# Editing a minibinder against glycine cleavage system H protein

Target, bacterial glycine cleavage system H protein: MLILDELCYSEEHIWVRREGDHTVTLGITDYAQSELGALSYVELPNEGDEIMPYESFGSIECSRIVTDLYAPLAGHVLEVNEDVIDDPAIINHSPYKEGWVIRAKLSSSDELDRLMSADDYEEYVLDGKL

Starting minibinder: LRERLRELRELFEEEAPSSPVIARFLREFEGLDTSSKKAMAAFARRFDAAAFDNGVPQKVRNRFWPAFIAVMRAYN

Here is the predicted structure of the unmutated complex.
């Protein structure tokens, strides 16, 4: 299980990387892709779409089960990773680098303060296993 | 949906004695229009902010997020 110290994390296993200028990159954690297995399909929003906490921004399919992706923060979509749409297995092989899913512009920088640090996320995952 | 809402209410009831902000939001939950997915999402967001601002421990907050998501998934 790989967890990168510089990222923020949500309880729904979305990692968030700060890119500057209130821009963030989002993806699915190494833990989550490992638990899900080989992804066969990824649906992502369009550029300009809004994202909001507790509202789905996309979906993934693994083993014929479709699971919604939930946004950990509020903002709007700047860029979608077309490579992941074309080949979802990239998320399995490179979750933190090539497997990013969207880039977004934050509505407020305060959103990030409520996300988990790497240490908090690791504890969260280990606690859920118990 | 009904089962997910019951589980969420039970979580509020379990945590409310130790936290005034959780107790306050339990009372708000009792008056919430649970047939409205938008109302539920807005409620969840207000709770998240209030819980963080009032120092609810991370371990407790970690229990609420998945419970709300389970409710949101049940609105299909």
């Amino acid at each position: 299980m790989l967890i990168l110290d510089e990222l923020c994390y949500s309880e729904e296993h979305i990692w968030v990387r700060r890119e500057g200028d209130h821009t963030v990159t989002l993806g699915i954690t190494d833990y989550a892709q490992s638990e899900l297995g080989a992804l066969s399909y990824v649906e992502l929003p369009n550029e300009g779409d809004e994202i909001m906490p507790y509202e789905s921004f996309g979906s993934i399919e693994c083993s014929r089960i479709v699971t919604d992706l939930y946004a950990p923060l509020a903002g709007h979509v700047l860029e979608v990773n077309e490579d992941v749409i074309d080949d979802p297995a990239i998320i399995n092989h490179s979750p933190y680098k090539e497997g990013w899913v969207i880039r977004a512009k934050l509505s407020s920088s305060d959103e990030l303060d409520r996300l988990m640090s790497a240490d908090d996320y690791e504890e969260y995952v280990l606690d859920g296993k118990l | 949906l009904r089962e997910r809402l019951r589980e969420l209410r039970e979580l509020f009831e379990e945590e409310a004695p130790s936290s005034p902000v959780i107790a306050r939001f339990l009372r708000e939950f009792e008056g919430l229009d649970t047939s409205s997915k938008k109302a539920m999402a807005a409620f969840a967001r207000r709770f998240d902010a209030a819980a963080f601002d009032n120092g609810v421990p991370q371990k407790v907050r970690n229990r609420f997020w998945p419970a709300f998501i389970a409710v949101m998934r049940a609105y299909n």

All structures and effects on binding described here are computed, and none comes from an experiment.

## Around the target's Y54

What happens when the binder receives R45A, M72D and R73N together?

Predicted affinity decreases sharply relative to the template, the best design so far, which here is the starting sequence. In helix 3, R45 lies along the target's M52, P53 and Y54, hydrogen-bonds to the P53 backbone and forms a salt bridge with E55. In helix 4, M72 and R73 touch the target's Y70, and R73 pairs with its E12. The replacements remove both positive charges and add a negative one facing an acidic target. No reliable pose emerges, and the loss cannot be assigned to one edit.

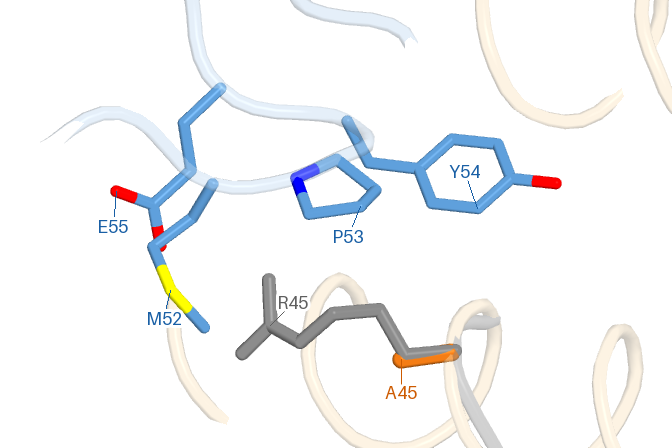
R45A, with the variant overlaid on the template's pose near the target's M52, P53, Y54 and E55; old side chains are gray, new ones orange and target residues blue. Throughout, dashed lines are the polar contacts of just the one model drawn; a bond that most other predictions lack is treated as absent in the text.

How do A41Y, A44S and F52K fare in helix 3?

They are predicted to impair binding severely, leaving the binder's placement uncertain. In the template, A41 grazes the target's Y54 and E55, A44 rests against Y54, and F52 meets D113 and R114. Tyrosine may crowd the first site, or lysine may be repelled by R114, but this trial cannot separate the causes.

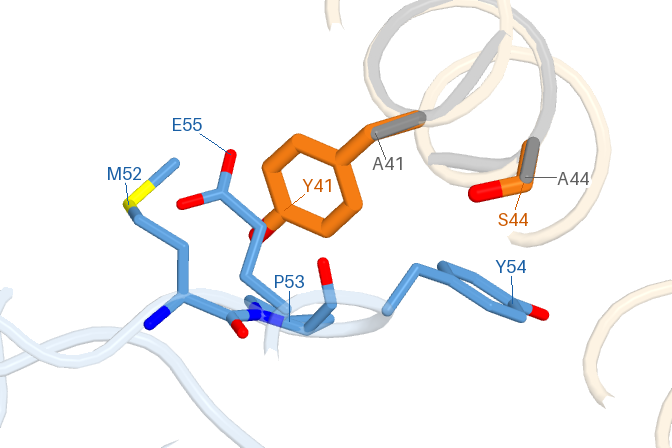
A41Y and A44S, overlaid on the template's pose beside the target's M52, P53, Y54 and E55.

## Helix 4 beside the target's E11 and E12

What does P66Q do on its own?

Predicted affinity decreases steeply, and no dependable pose is found. The binder's P66 only brushes the target's E12 and Y124, so its contacts do not explain the loss. Proline's rigid ring may help shape helix 4.

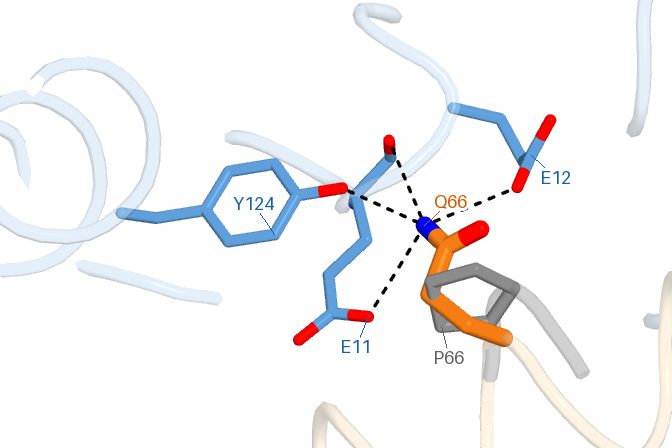
P66Q near the target's E11, E12 and Y124.

What about N62S, a turn earlier in the helix?

This edit is predicted to improve binding greatly, and the variant becomes the template. N62 leaned on the target's Y124; serine keeps that contact while also touching E11 and hydrogen-bonding to it. The binder's Q58 now reaches the target's M116 and D120, and P66 settles against E11. The shorter side chain probably lets the helix sit closer while offering the carboxylate a hydroxyl partner.

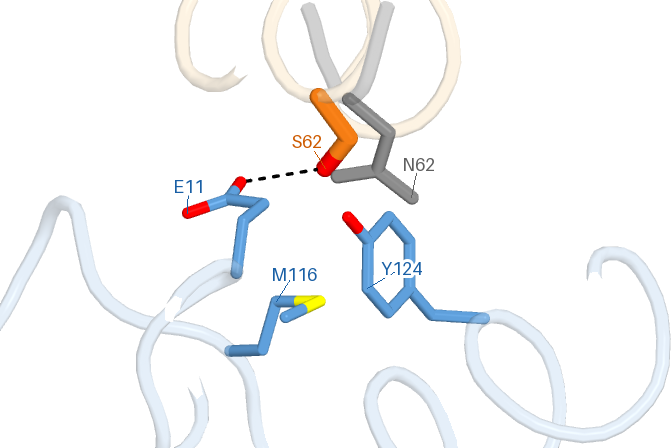
N62S with the target's E11, M116 and Y124.

Does the neighboring edit R61K make a difference?

Predicted affinity is essentially unchanged, so the template stays. Arginine skims the target's R114, whereas lysine skims E11. Neither makes a substantial contact, suggesting that this position is peripheral.

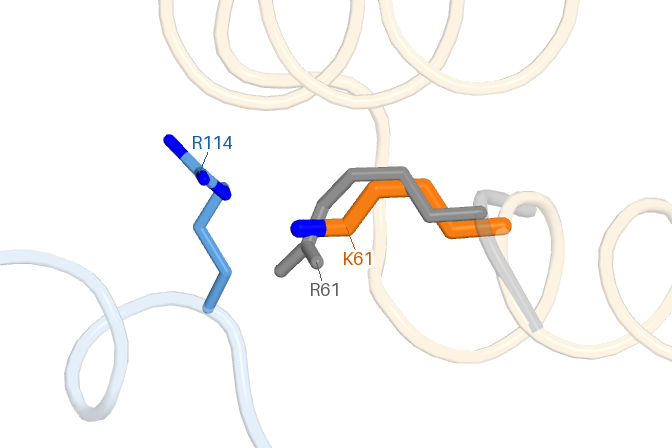
R61K beside the target's R114.

What follows from combining A44G, Q58R and W65R?

Predicted affinity increases strongly, and all three edits enter the template. R58 keeps glutamine's contacts with the target's M116 and D120 and adds a salt bridge to E123. R65 lies against the target's E11, Y54 and P72, as tryptophan did, but also forms salt bridges with E11 and E12 and hydrogen bonds to the backbone of A71 and P72. Meanwhile, G44 has less contact with Y54 than alanine had, and the binder's R73 loses its bridge to E12. Matching positive side chains to acidic patches plausibly explains the gain, though no edit is isolated.

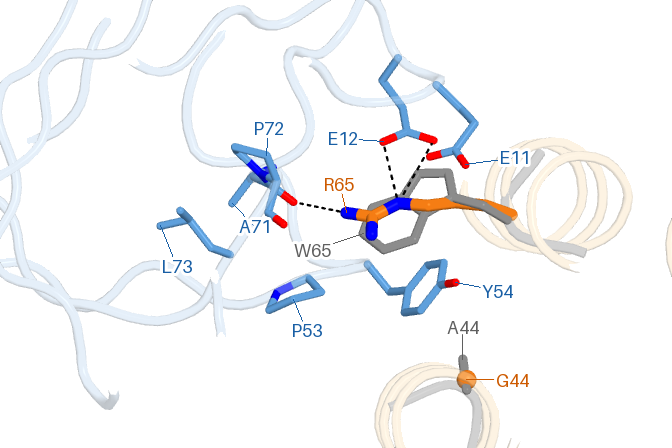
W65R and A44G with the target's E11, E12, P53, Y54, A71, P72 and L73.

## The target's M52–E55 loop and R114

How does the template respond to R45K, S62D and P66D?

The combination is predicted to impair binding heavily, and the complex cannot be modelled with confidence. The binder's S62 and P66 both touch the target's E11, so aspartates there would probably repel it, and the serine hydrogen-bond donor is gone. R45's hold on the target's M52–E55 loop is also at stake.

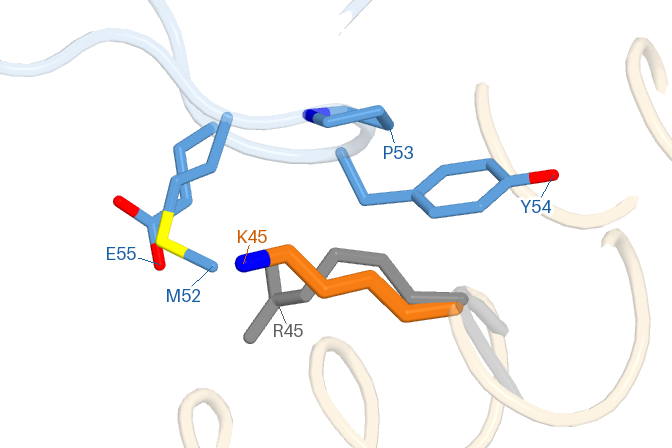
R45K, overlaid on the template's pose at the target's M52, P53, Y54 and E55.

And R45K alone?

Predicted affinity decreases clearly, though less than in the previous trial. Lysine makes only glancing contact with the target's M52, Y54 and A74, losing the E55 salt bridge and the hydrogen bond to the P53 backbone. The binder's R65 also loses its bond to the target's P72 backbone. Positive charge seems insufficient here: arginine's reach and broad guanidinium group probably let it serve both partners at once.

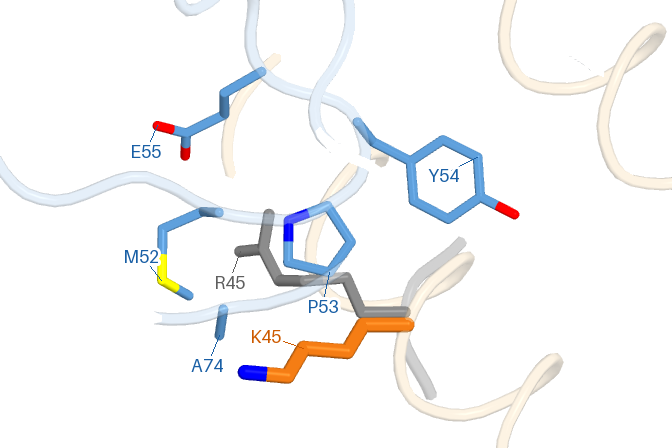
R45K with the target's M52, P53, Y54, E55 and A74.

What is the effect of A49E, one turn along helix 3?

Predicted affinity holds about steady, and the edit is not kept. Glutamate could in principle pair with the target's R114, but like alanine it hardly reaches it. The binder's A41 gains contact with the target's Y54, to no evident benefit.

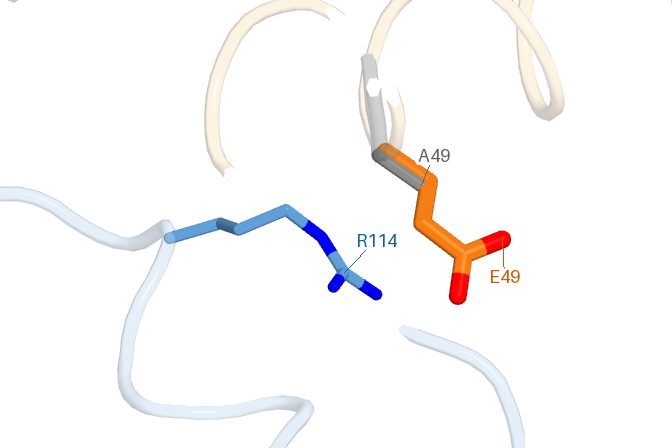
A49E near the target's R114.

Where do R45L, F52E and I69K lead?

They lead to a large decrease in predicted affinity and a shifted pose. L45 touches the target's P53 and E111 but cannot make arginine's polar bonds, and E52 retains only a faint contact with R114. K69 keeps isoleucine's contacts with the target's Y54 and Y70 and forms a salt bridge with E12. The binder's K37 and K38 pair with the target's E55 and E50, but R58 loses M116 and E123, and D48 no longer nestles against Y54. The new salt bridges apparently cannot offset the disrupted fit.

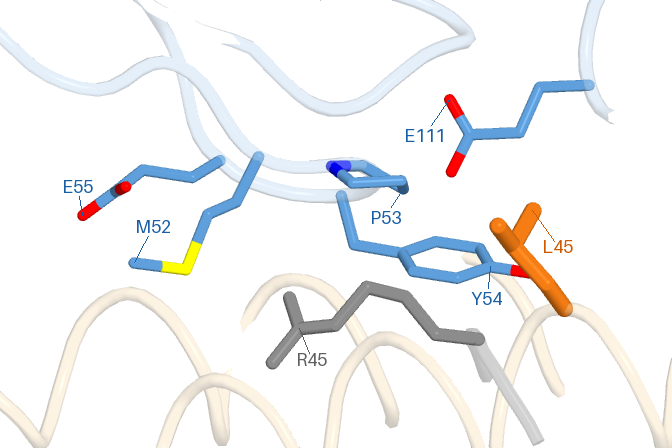
R45L with the target's M52, P53, Y54, E55 and E111.

## Helix 4 from the target's E11 to Y70

What happens with R65K?

Predicted affinity barely moves, and the template keeps arginine. Lysine preserves the salt bridges to the target's E11 and E12 and still touches Y54, while giving up the P72 contact and the backbone hydrogen bonds. Unlike at position 45, a positive charge on a long side chain appears to be enough.

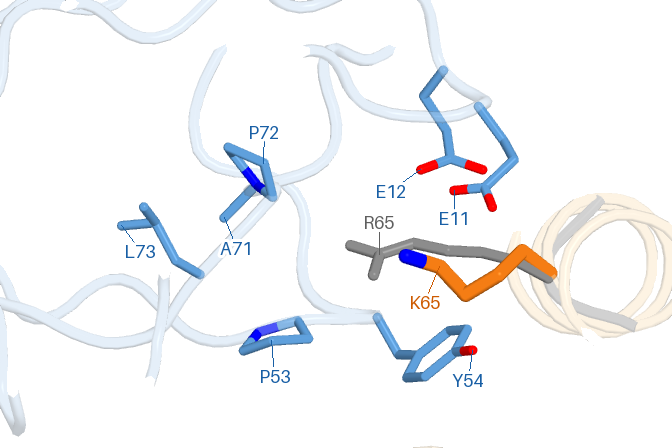
R65K with the target's E11, E12, P53, Y54, A71, P72 and L73.

How does the same exchange, R73K, fare further along the helix?

Binding is predicted to stay much the same, and the edit is not adopted. Both side chains lie against the target's Y70. R73 has no salt bridge in this template, so lysine has little to replace.

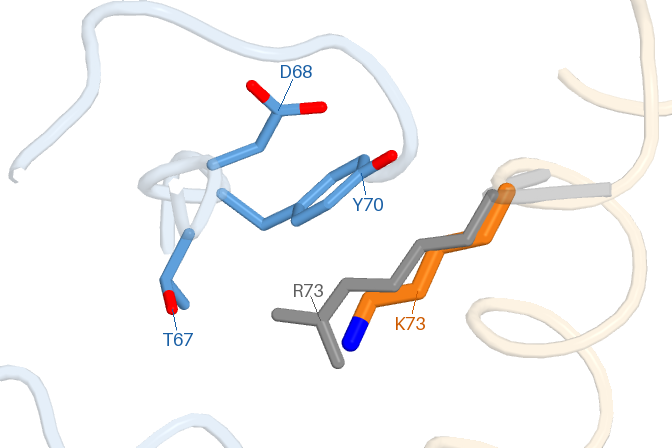
R73K beside the target's T67, D68 and Y70.

What does M72Y do next door?

It is predicted to impair binding substantially. The binder's methionine spans the target's Y54 and Y70, whereas tyrosine touches Y54 and E55 and loses Y70. A flexible, unbranched side chain probably fits between the two aromatic rings better than another rigid ring does.

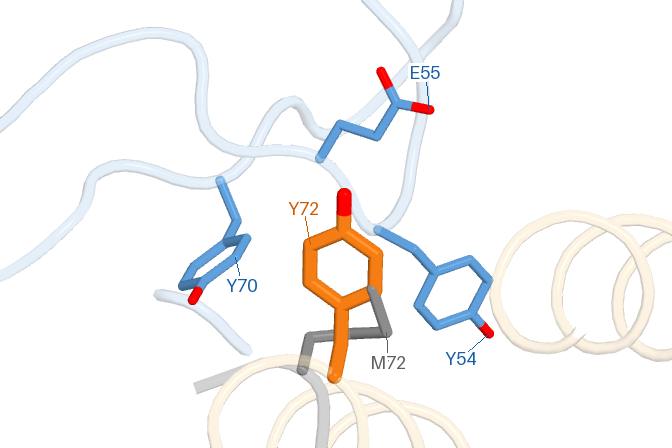
M72Y with the target's Y54, E55 and Y70.

And what about R73T?

There is no appreciable change in predicted affinity, so R73 remains. Threonine trades arginine's side-by-side contact with the target's Y70 for a hydrogen bond to it. In this template, position 73 seems to need neither length nor charge.

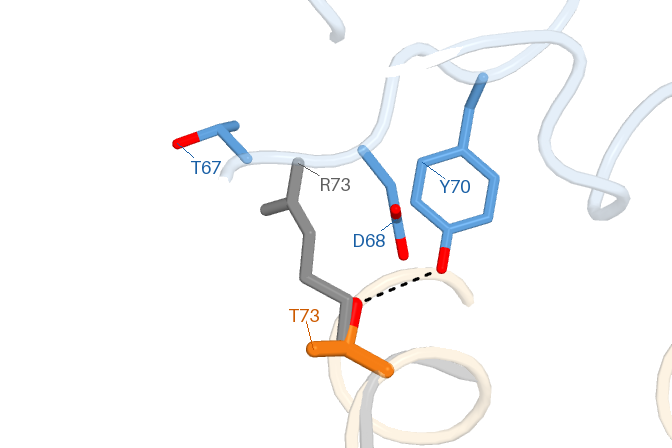
R73T beside the target's T67, D68 and Y70.

## Between the target's loops and its D113–D127 stretch

What comes of R58E, R65K and F68W together?

Predicted affinity decreases drastically, with no trustworthy pose. R65K was neutral alone, which points toward the other edits or their combination. E58 would put a negative charge by the target's D120 and E123, where arginine made a salt bridge. Tryptophan may also be too bulky where the binder's F68 meets the target's Y54.

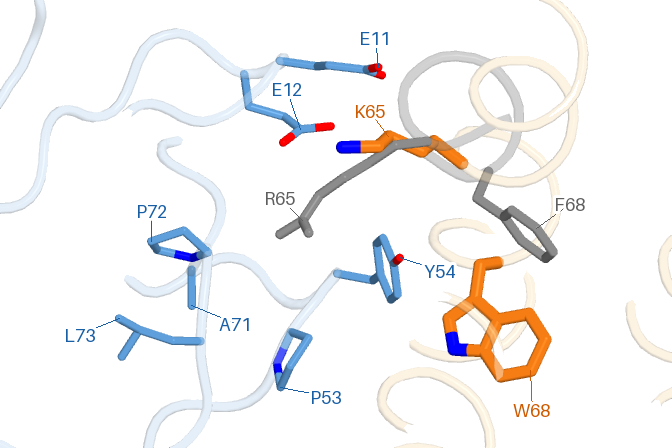
R65K and F68W with the target's E11, E12, P53, Y54, A71, P72 and L73.

How do S62N, P66Y and R73K work out?

Together they are predicted to impair binding profoundly, and the binding mode is unresolved. R73K made little difference alone. S62N, however, reverses the earlier beneficial edit, removing the hydroxyl that bonds to the target's E11, while P66Y puts a large ring beside the same glutamate. Crowding there is a plausible cause.

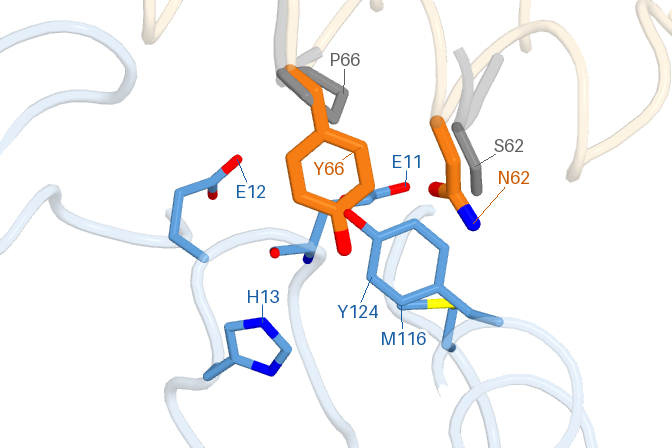
S62N and P66Y, overlaid on the template's pose near the target's E11, E12, H13, M116 and Y124.

What is the result of A49M, F52Y and R58N?

Predicted affinity decreases distinctly. M49 makes fuller contact with the target's R114, and Y52 keeps phenylalanine's contacts with D113 and R114. The shorter, neutral N58 retains D120 but loses M116 and the E123 salt bridge. Elsewhere, the binder's K59 and R73 gain bridges to the target's D127 and E12, yet K59 has less contact with E123, S62 loses its hydrogen bond to E11, and R65 its bridge to E12. Losing R58 is a likely contributor, though it is not tested alone.

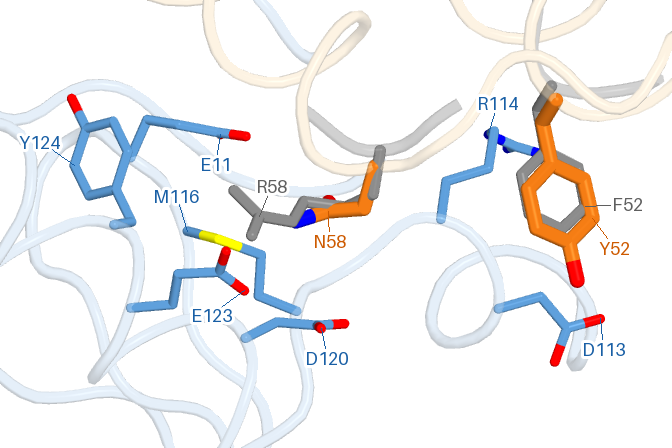
R58N and F52Y with the target's E11, D113, R114, M116, D120, E123 and Y124.

What do A41G, D48G and F52Y do to the interface?

A large decrease in predicted affinity follows, and no convincing pose is found. D48G removes a side chain that both touches and hydrogen-bonds to the target's Y54. A41 had little contact to lose, but the added glycines may destabilize helix 3. Y52 kept its contacts in the previous trial, making it a less obvious cause.

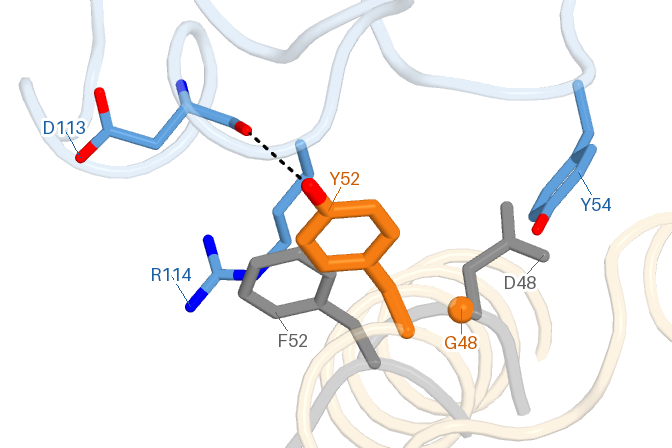
F52Y and D48G with the target's Y54, D113 and R114.

## What this target wants from a binder

The best design carries A44G, Q58R, N62S and W65R. Its predicted affinity is far higher than that of the start, and its interface is modelled with confidence.

Final minibinder: LRERLRELRELFEEEAPSSPVIARFLREFEGLDTSSKKAMAAFGRRFDAAAFDNGVPRKVRSRFRPAFIAVMRAYN

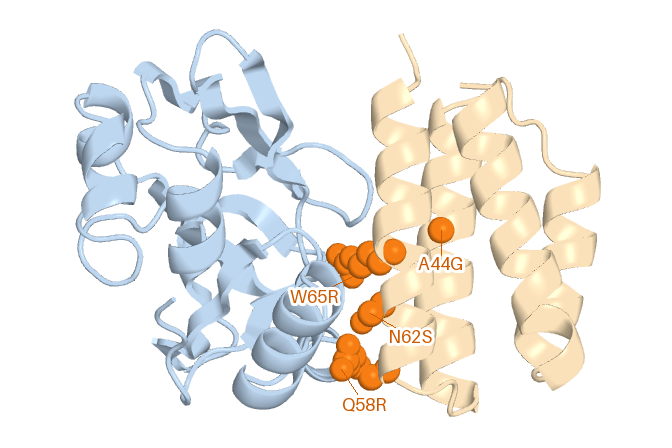
The whole final complex, with the target pale blue, the binder pale orange and the side chains that differ from the start as orange spheres.

The predictions favor positive side chains facing the target's acidic residues. Binder position 45 prefers arginine for the target's P53 backbone and E55, while position 65 accepts arginine or lysine for E11 and E12. R58 and K59 pair with the target's E123. Beside its E11, the small serine donor at binder position 62 and the proline at 66 are favored.

The target's Y54 and Y70 are covered by the binder's hydrophobic F68, I69 and M72, with D48 hydrogen-bonding to Y54, while the aromatic F52 meets the target's D113 and R114. Of these binder positions, only 72 is tested alone. Positions 49, 61 and 73 tolerate the single edits tried.

The predictions argue against lysine at binder position 45, glutamine at 66 and tyrosine at 72. Less directly, since the evidence comes from combined edits, they discourage negative charges at 58, 62 and 66 and the removal of D48.